# Mutating an antibody Fv against a DddA-like deaminase

The target, a DddA-like double-stranded DNA deaminase toxin from Amycolatopsis: MEQARQRVGRATAAGSEARGEWVRSDGWSVRVTSGLGDEHHDAVVRFARSSRLPPAVTRLARHVEVKVAVAMREQGLRDETVVIDRQICGTRPFDQAQPFTCDKYLARFLPPGARLRVVQADGTVATYTGQDEGSE

The starting Fv: VH: QVQLQESGPGLVAPSQSLSITCTVSGFSLTLYFVNWVRQPPGKGLEWLGMITVTGNTAYNSALKSRLSISKDNSKSQVFLKMNSLHTDDTARYYCARLLLGDFDYWGQGTTVTVSS VL: DIVLTQSPASLSASVGETVTITCRASGNIDYYLAWYQQKQGKSPQLLVYYASDLEDGVPSRFSGSGSGTQYSLKINSLQPDDFGSYYCQHSYDPPLTFGGGTKLEIK

This is the structural model for those sequences.
Amino acid sequence: MEQARQRVGRATAAGSEARGEWVRSDGWSVRVTSGLGDEHHDAVVRFARSSRLPPAVTRLARHVEVKVAVAMREQGLRDETVVIDRQICGTRPFDQAQPFTCDKYLARFLPPGARLRVVQADGTVATYTGQDEGSE
Amino acid sequence: QVQLQESGPGLVAPSQSLSITCTVSGFSLTLYFVNWVRQPPGKGLEWLGMITVTGNTAYNSALKSRLSISKDNSKSQVFLKMNSLHTDDTARYYCARLLLGDFDYWGQGTTVTVSS
Amino acid sequence: DIVLTQSPASLSASVGETVTITCRASGNIDYYLAWYQQKQGKSPQLLVYYASDLEDGVPSRFSGSGSGTQYSLKINSLQPDDFGSYYCQHSYDPPLTFGGGTKLEIK
Repeated sequence: MEQARQRVGRATAAGSEARGEWVRSDGWSVRVTSGLGDEHHDAVVRFARSSRLPPAVTRLARHVEVKVAVAMREQGLRDETVVIDRQICGTRPFDQAQPFTCDKYLARFLPPGARLRVVQADGTVATYTGQDEGSE
Repeated sequence: QVQLQESGPGLVAPSQSLSITCTVSGFSLTLYFVNWVRQPPGKGLEWLGMITVTGNTAYNSALKSRLSISKDNSKSQVFLKMNSLHTDDTARYYCARLLLGDFDYWGQGTTVTVSS
Repeated sequence: DIVLTQSPASLSASVGETVTITCRASGNIDYYLAWYQQKQGKSPQLLVYYASDLEDGVPSRFSGSGSGTQYSLKINSLQPDDFGSYYCQHSYDPPLTFGGGTKLEIK
């Protein structure tokens, strides 16, 4: 974790778009780009639309933590860690009343019961558990 | 279809109060913040304030003592009140929907002229 | 309050040129920056949000970049429709503020 945080911090200081690192449970580390124009982004948009999430939620597709959550669905992964160069979207006091944030929607992107640990820029760790699909 | 429409008095005398109504459709005021922005003739955009989904407000620091924003969720209306008008308050007044910090939909604006 | 300083205040360019407009913040705004285009007599229109993400329907010749306190809007291969005013706006925390604007005129 500490080495991944240092790499992400150096990448951000150098102006790199690879602003996250997926420290995979299989032992590999994969750099993850924030923003548009990659397959992870497109996968999040497809998932959000097929799941009939509110249209505003597709804007979250740019965030590293959301990209990894959807990639976990696609790859059948259930316990993963991602390091990001900032605080999780939706955790500022300004965001508390906003409904369409990463903090509020990560559980809906994750596979049911799966866990994602998000290591934030300040070194704190937030753990998200995939929301159950509901009874029907 | 998302729409915002401002309705205001047009002409107001100095020292009086301004009241503008923003009527929204195509979205719920329980899900989105609404912001007020003004633009004096030939000048730039100036943020005035906002109202959150729960009714909390924040205001432009220089104008805070003269501004009040409220809303009626059931009528889909947001209200701007500004007291103690000056001729410098002459501007086009917009309401805009906020989504994660940016204004994705704007009203067409209503012009308010402050003149004796 | 975070102040946004936009430059240049005005810019003349020819169709086909590439231009860059900058927005400097008085404190870190952590990518919470949007860019708007405004045609004379019209409401502003969102172009870019979260520093670099294009709003739906915005041509790919527009691009946003930056981090921390320094941000830019780049317009490649200017078209006649691109002339007008451009504003940056931050949403890091209230009060929200706009930059002073850049008027982009055809040469």

The site combines positively charged Arg19, Arg59, Arg62, Arg86 and Arg92 with a hydrophobic stretch around Phe94, Ala97 and Phe100. Binder residues are labelled VH or VL, and unlabelled residues are the target's. Numbering is sequential along each chain.

All structures and binding changes are computed, not measured. Each variant is compared with the baseline, the best design so far.

## VH T52D + VL Y50D

Q: Is this variant expected to keep, gain or lose binding?

A: It is likely to gain binding, and becomes the baseline. VH Asp52 sits closer against Ala97. VL Asp50 gives up tyrosine's packing against Arg62 and His63, and holds Arg86 through a backbone hydrogen bond. Salt bridges form from VH Asp104 to Arg59 and VL Asp53 to Arg19. Added negative charge plausibly suits this basic surface, though neither mutation is isolated.

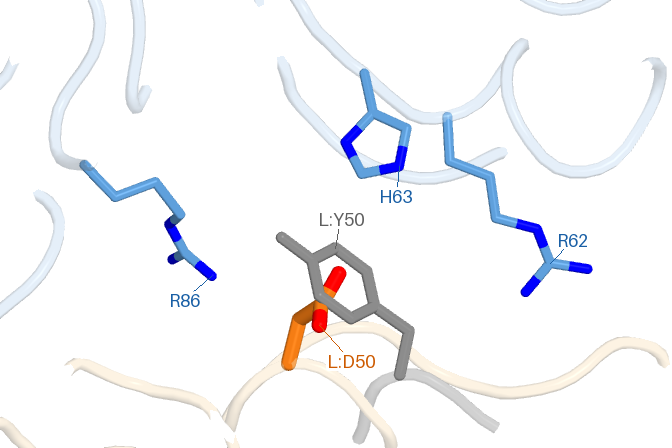
VL Y50D near Arg62, His63 and Arg86, with the old side chain gray, the new one orange and target residues blue. The close-ups each come from a single predicted structure, whose polar contacts are dashed; the text goes by what most predictions agree on, which may be fewer bonds.

## VH D52L + VH L98F

Q: What is the predicted binding outcome of this pair?

A: No meaningful shift, so the baseline stays. VH Leu52 meets Ala97 as aspartate does, and VH Phe98 firms up a marginal contact with Phe94. Nearby packing is both gained and lost, which may cancel out.

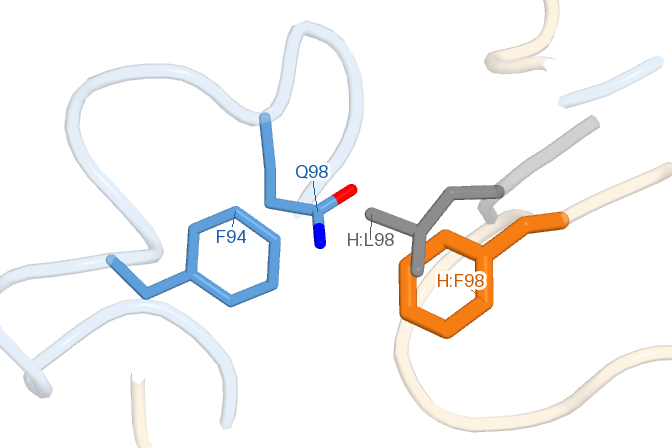
VH L98F beside Phe94 and Gln98.

## VH F33I + VH D104N

Q: Do these mutations improve complementarity at the interface?

A: No, predicted binding worsens, and both are discarded. VH Phe33 lies against Phe94, Ala97 and Gln98, whereas isoleucine only grazes Gln98. Neutral VH Asn104 loses the salt bridge to Arg59. Either loss could be responsible.

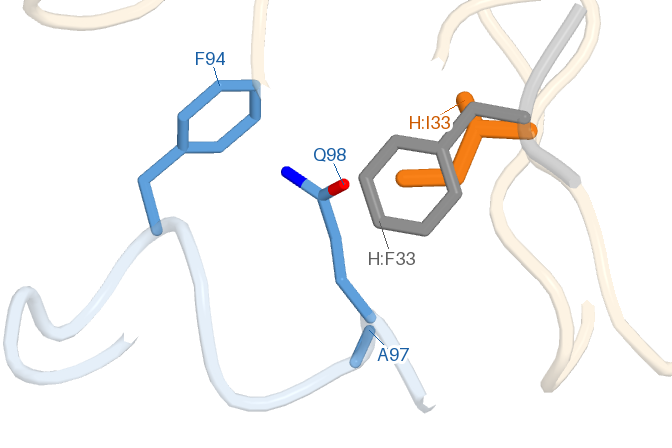
VH F33I with Phe94, Ala97 and Gln98.

## VH G101T + VL D53N

Q: What verdict would you give this variant?

A: Neutral; modelled binding is flat, and the baseline stands. VH Thr101, like the glycine it replaces, hardly reaches the target. VL Asn53 keeps the hydrogen bond to Ser34 but loses the Arg19 salt bridge, suggesting that this bridge is dispensable here.

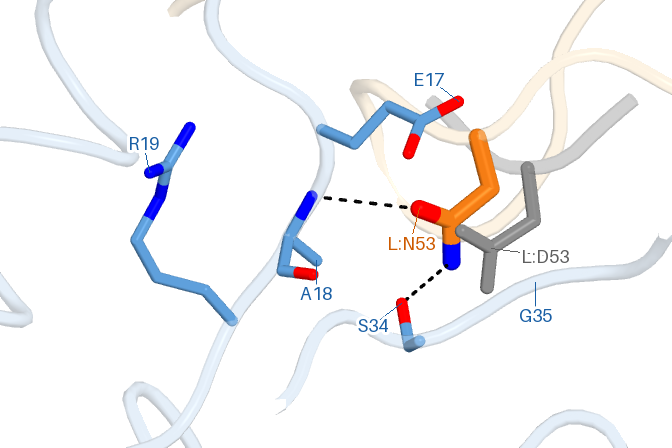
VL D53N near Arg19 and Ser34.

## VH Y32F + VH F33Y

Q: Is this variant predicted to be the better binder?

A: Yes, predicted better, and it becomes the baseline. VH Phe32 still rests on Ala56 and Phe100. VH Tyr33 preserves the ring's packing and adds hydrogen bonds to the backbone of Phe94 and Gln98. These could explain the gain, but the two mutations are not tested apart.

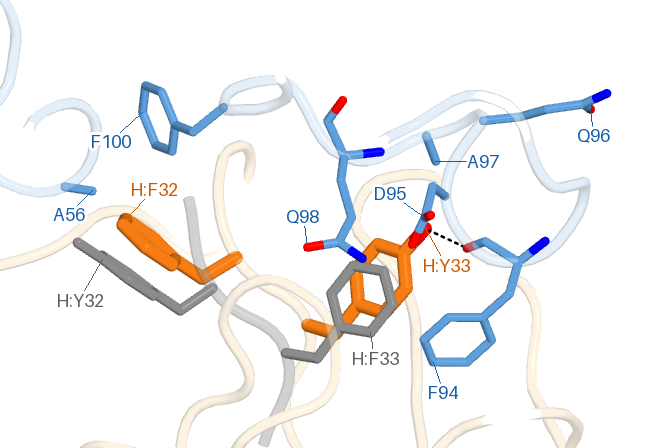
VH Y32F + VH F33Y with Ala56, Phe94, Gln98 and Phe100.

## VH Y33T + VL D30E + VL Y32R + VL Y49D

Q: How should this variant rank against the baseline?

A: Above it in predicted binding, so all four mutations carry forward. VL Asp49 replaces tyrosine's neutral contacts with salt bridges to Arg59 and Arg62. The longer VL Glu30 reaches Arg92, which also pairs with VL Asp93. VL Arg32 bridges to Asp95, although it lies near the like-charged Arg92. VH Thr33 loses tyrosine's packing and hydrogen bonds, a cost that the new charge pairs apparently outweigh.

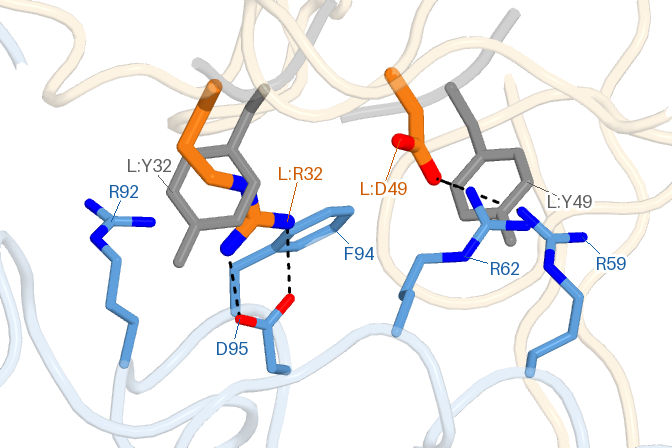
VL Y49D + VL Y32R with Arg59, Arg62, Arg92 and Asp95.

## VH L99F + VL Y92I

Q: Would you expect this pair to keep, gain or lose binding?

A: It is likely to keep it, and the baseline is unchanged. VH Phe99 extends leucine's packing to Ala56 and Leu60. VL Ile92 still touches Arg92, but the backbone hydrogen bond goes, as does the salt bridge from VL Asp93. Extra packing may offset the lost polar contacts.

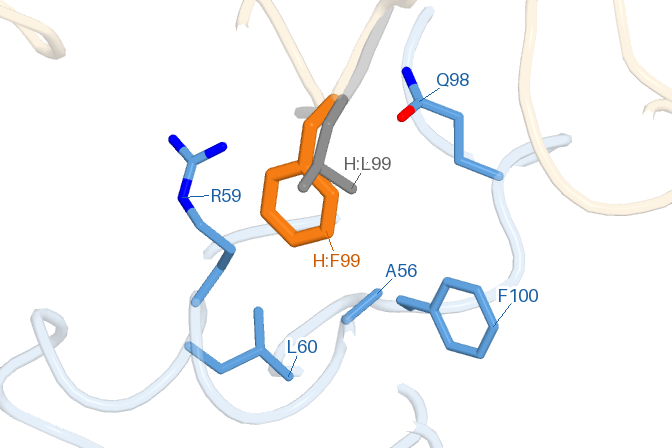
VH L99F among Ala56, Arg59, Leu60 and Phe100.

## VL D49Y + VL Y92D

Q: What is the computed binding outcome here?

A: A reduction, so neither mutation is kept. VL Tyr49 offers Arg59 and Arg62 hydrogen bonds and packing in place of salt bridges. VL Asp92 trades tyrosine's contacts with Arg92 for a salt bridge, while VL Asp93 loses its own. Merely relocating that bridge probably cannot repay the charge removed at VL 49.

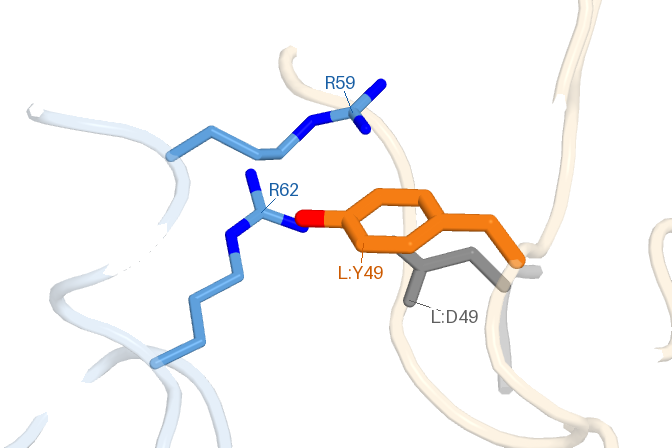
VL D49Y beside Arg59 and Arg62.

## VL S52R + VL S91K

Q: Does this pair improve complementarity with the target?

A: No, predicted binding is unchanged, and the baseline holds. VL Arg52 forms salt bridges to Glu17 and Asp85, but puts a positive charge beside Arg19, serine's hydrogen-bond partner. Attraction and repulsion may balance. VL Lys91, like serine, scarcely meets Arg92 or Phe94.

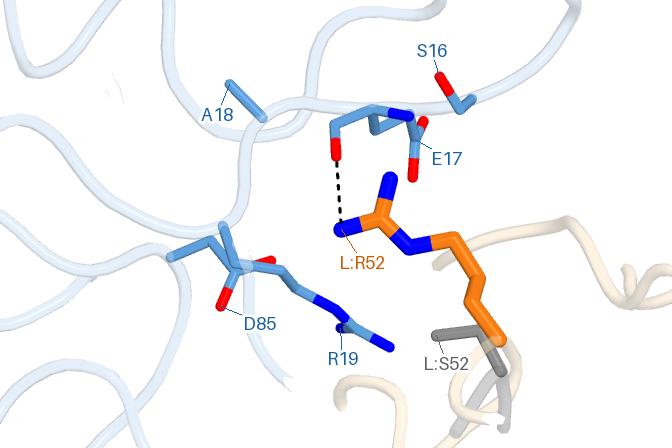
VL S52R near Glu17, Arg19 and Asp85.

## VH L99V + VL L96Q

Q: What is your verdict on these mutations?

A: Unfavourable; modelled binding goes down, and both are dropped. The shorter VH Val99 keeps Arg59 but loses Phe100. VL Gln96 still meets Phe94, now with a polar side chain, and VH Leu98 loses its contact with that ring. Poorer hydrophobic cover of both phenylalanines is a likely cause.

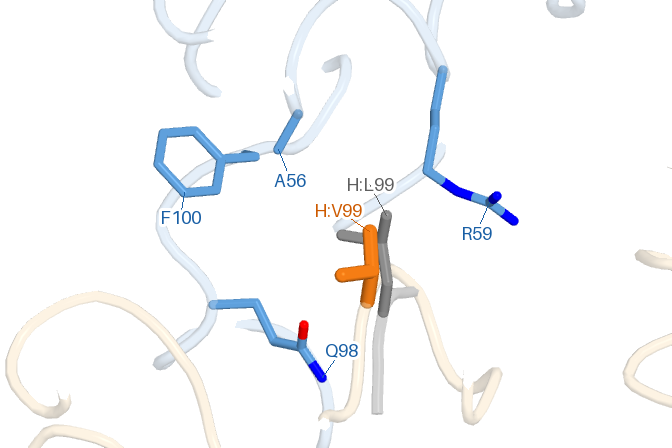
VH L99V with Arg59 and Phe100.

## VH L31I + VL Y31F + VL D56R + VL L96V

Q: Is this variant predicted to bind better than the baseline?

A: No, predicted worse, and it is set aside. VH Ile31 and VL Phe31 retain their packing partners. VL Arg56 draws away from Leu36, and VL Val96 from Phe94. VH Met50 also loses Phe94, and VH Leu100 its backbone hydrogen bond to Gln98. Looser packing and a charge reversal facing a basic site could both contribute.

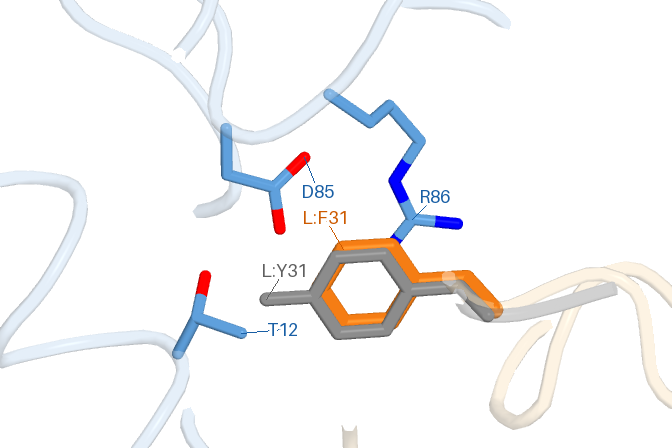
VL Y31F beside Thr12, Asp85 and Arg86.

## VH L31F + VL L96V

Q: Where should this variant rank against the baseline?

A: Level with it in predicted binding, so it is not adopted. VH Phe31 covers Pro99 and Phe100 as leucine does. This time VL Val96 stays against Phe94, so valine appears tolerable when that packing survives.

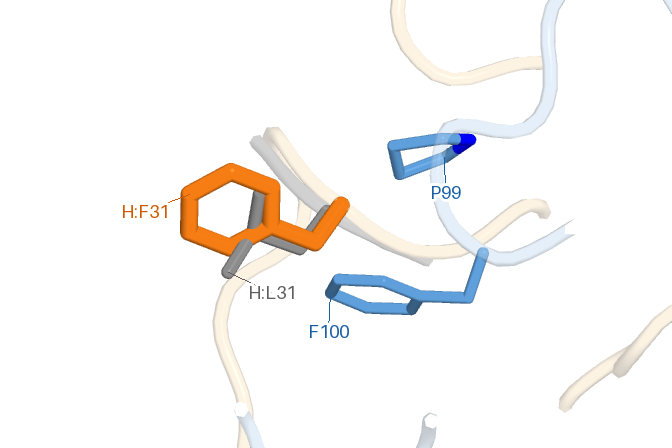
VH L31F with Pro99 and Phe100.

## VH L31R + VL Y31F

Q: Is binding expected to be kept, gained or lost with this pair?

A: Likely kept, and the baseline remains. VH Arg31 loses Pro99 but holds Phe100, while VL Phe31 lies against Thr12 and Arg86 without the hydroxyl. Since VL Y31F and VL L96V each occur in a neutral variant, their earlier shared loss may reflect VL D56R, VH L31I or the combination.

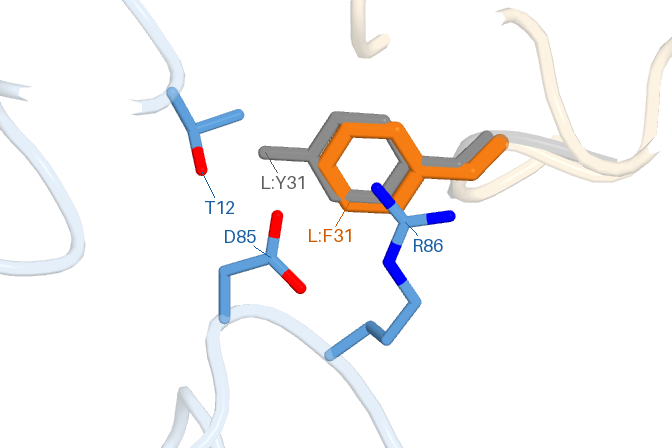
VL Y31F near Thr12 and Arg86.

## VH L98D + VL D49Y + VL D50Y + VL D93N

Q: What binding outcome is predicted for this set?

A: A large reduction, and nothing carries forward. VL Tyr49 loses the salt bridges to Arg59 and Arg62. VL Asn93 keeps only a hydrogen bond to Arg92, which also loses its bridge from VL Glu30. VH Asp98 exchanges Phe94 packing for a hydrogen bond to Gln98. VL Tyr50 regains contact with Arg62 and His63, apparently too little to compensate.

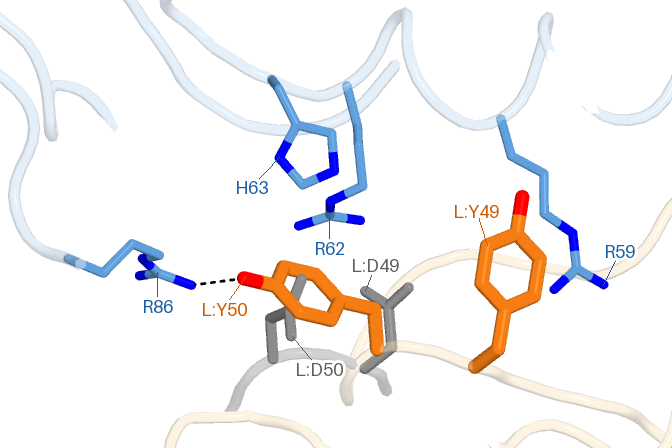
VL D49Y + VL D50Y with Arg59, Arg62, His63 and Arg86.

## VL E30D + VL R32G + VL D49A + VL L54A

Q: Does this variant improve complementarity at the interface?

A: No, computed binding worsens, and the baseline stays. The shorter VL Asp30 no longer bridges to Arg92, VL Gly32 loses Asp95, and VL Ala49 only brushes Arg59 and Arg62. Arg92 also loses its polar links to VL Tyr92 and VL Asp93. VL 54 remains marginal beside Leu36, so lost charge pairing is the likelier explanation.

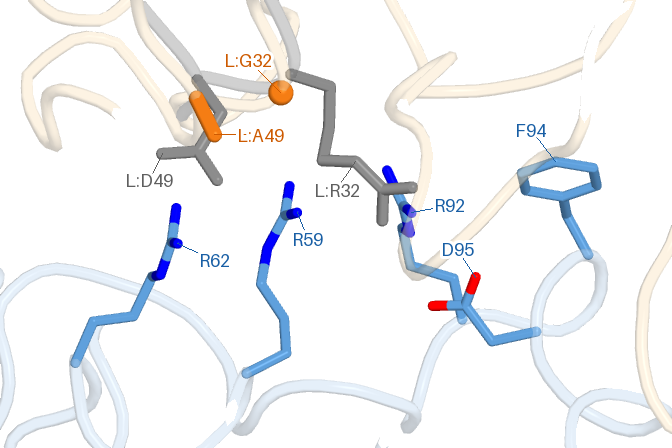
VL D49A + VL R32G with Arg59, Arg62, Arg92 and Asp95.

## VH Y32F + VH F33T + VH T52D + VL D30E + VL Y32R + VL Y49D + VL Y50D

The best design carries these mutations and is predicted to bind far better than the start: VH: QVQLQESGPGLVAPSQSLSITCTVSGFSLTLFTVNWVRQPPGKGLEWLGMIDVTGNTAYNSALKSRLSISKDNSKSQVFLKMNSLHTDDTARYYCARLLLGDFDYWGQGTTVTVSS VL: DIVLTQSPASLSASVGETVTITCRASGNIEYRLAWYQQKQGKSPQLLVDDASDLEDGVPSRFSGSGSGTQYSLKINSLQPDDFGSYYCQHSYDPPLTFGGGTKLEIK

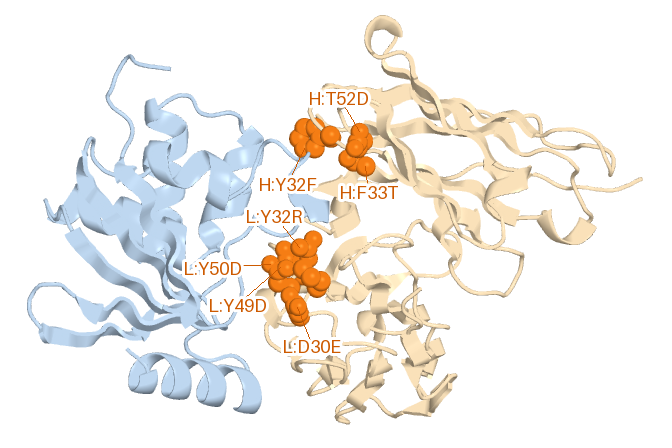
The final complex, with the target pale blue, the binder pale orange and side chains that differ from the start as orange spheres.

## What this target wants from a binder

The predictions favour acidic side chains that reach the target's arginines. VL Asp49 and VL Glu55 pair with Arg59 and Arg62, VH Asp102 with Arg59, and VL Glu30 and VL Asp93 with Arg92. Positive charge is tolerated where it finds an acid, as VL Arg32 does with Asp95.

They also favour hydrophobic cover for Phe94, from VH Met50, VH Leu98, VL Pro94 and VL Leu96, and for Phe100, from VH Leu31, VH Phe32 and VH Leu99. Leucine seems sufficient at VH 31, 98 and 99, where variants carrying phenylalanine bring no predicted gain.

Because mutations come in groups, these preferences are inferences. The predictions argue against removing the acid at VL 49, since every variant that does so fares worse. They also discourage shortening VL Glu30 or VH Leu99, and placing polar side chains at VH 98 or VL 96 beside Phe94.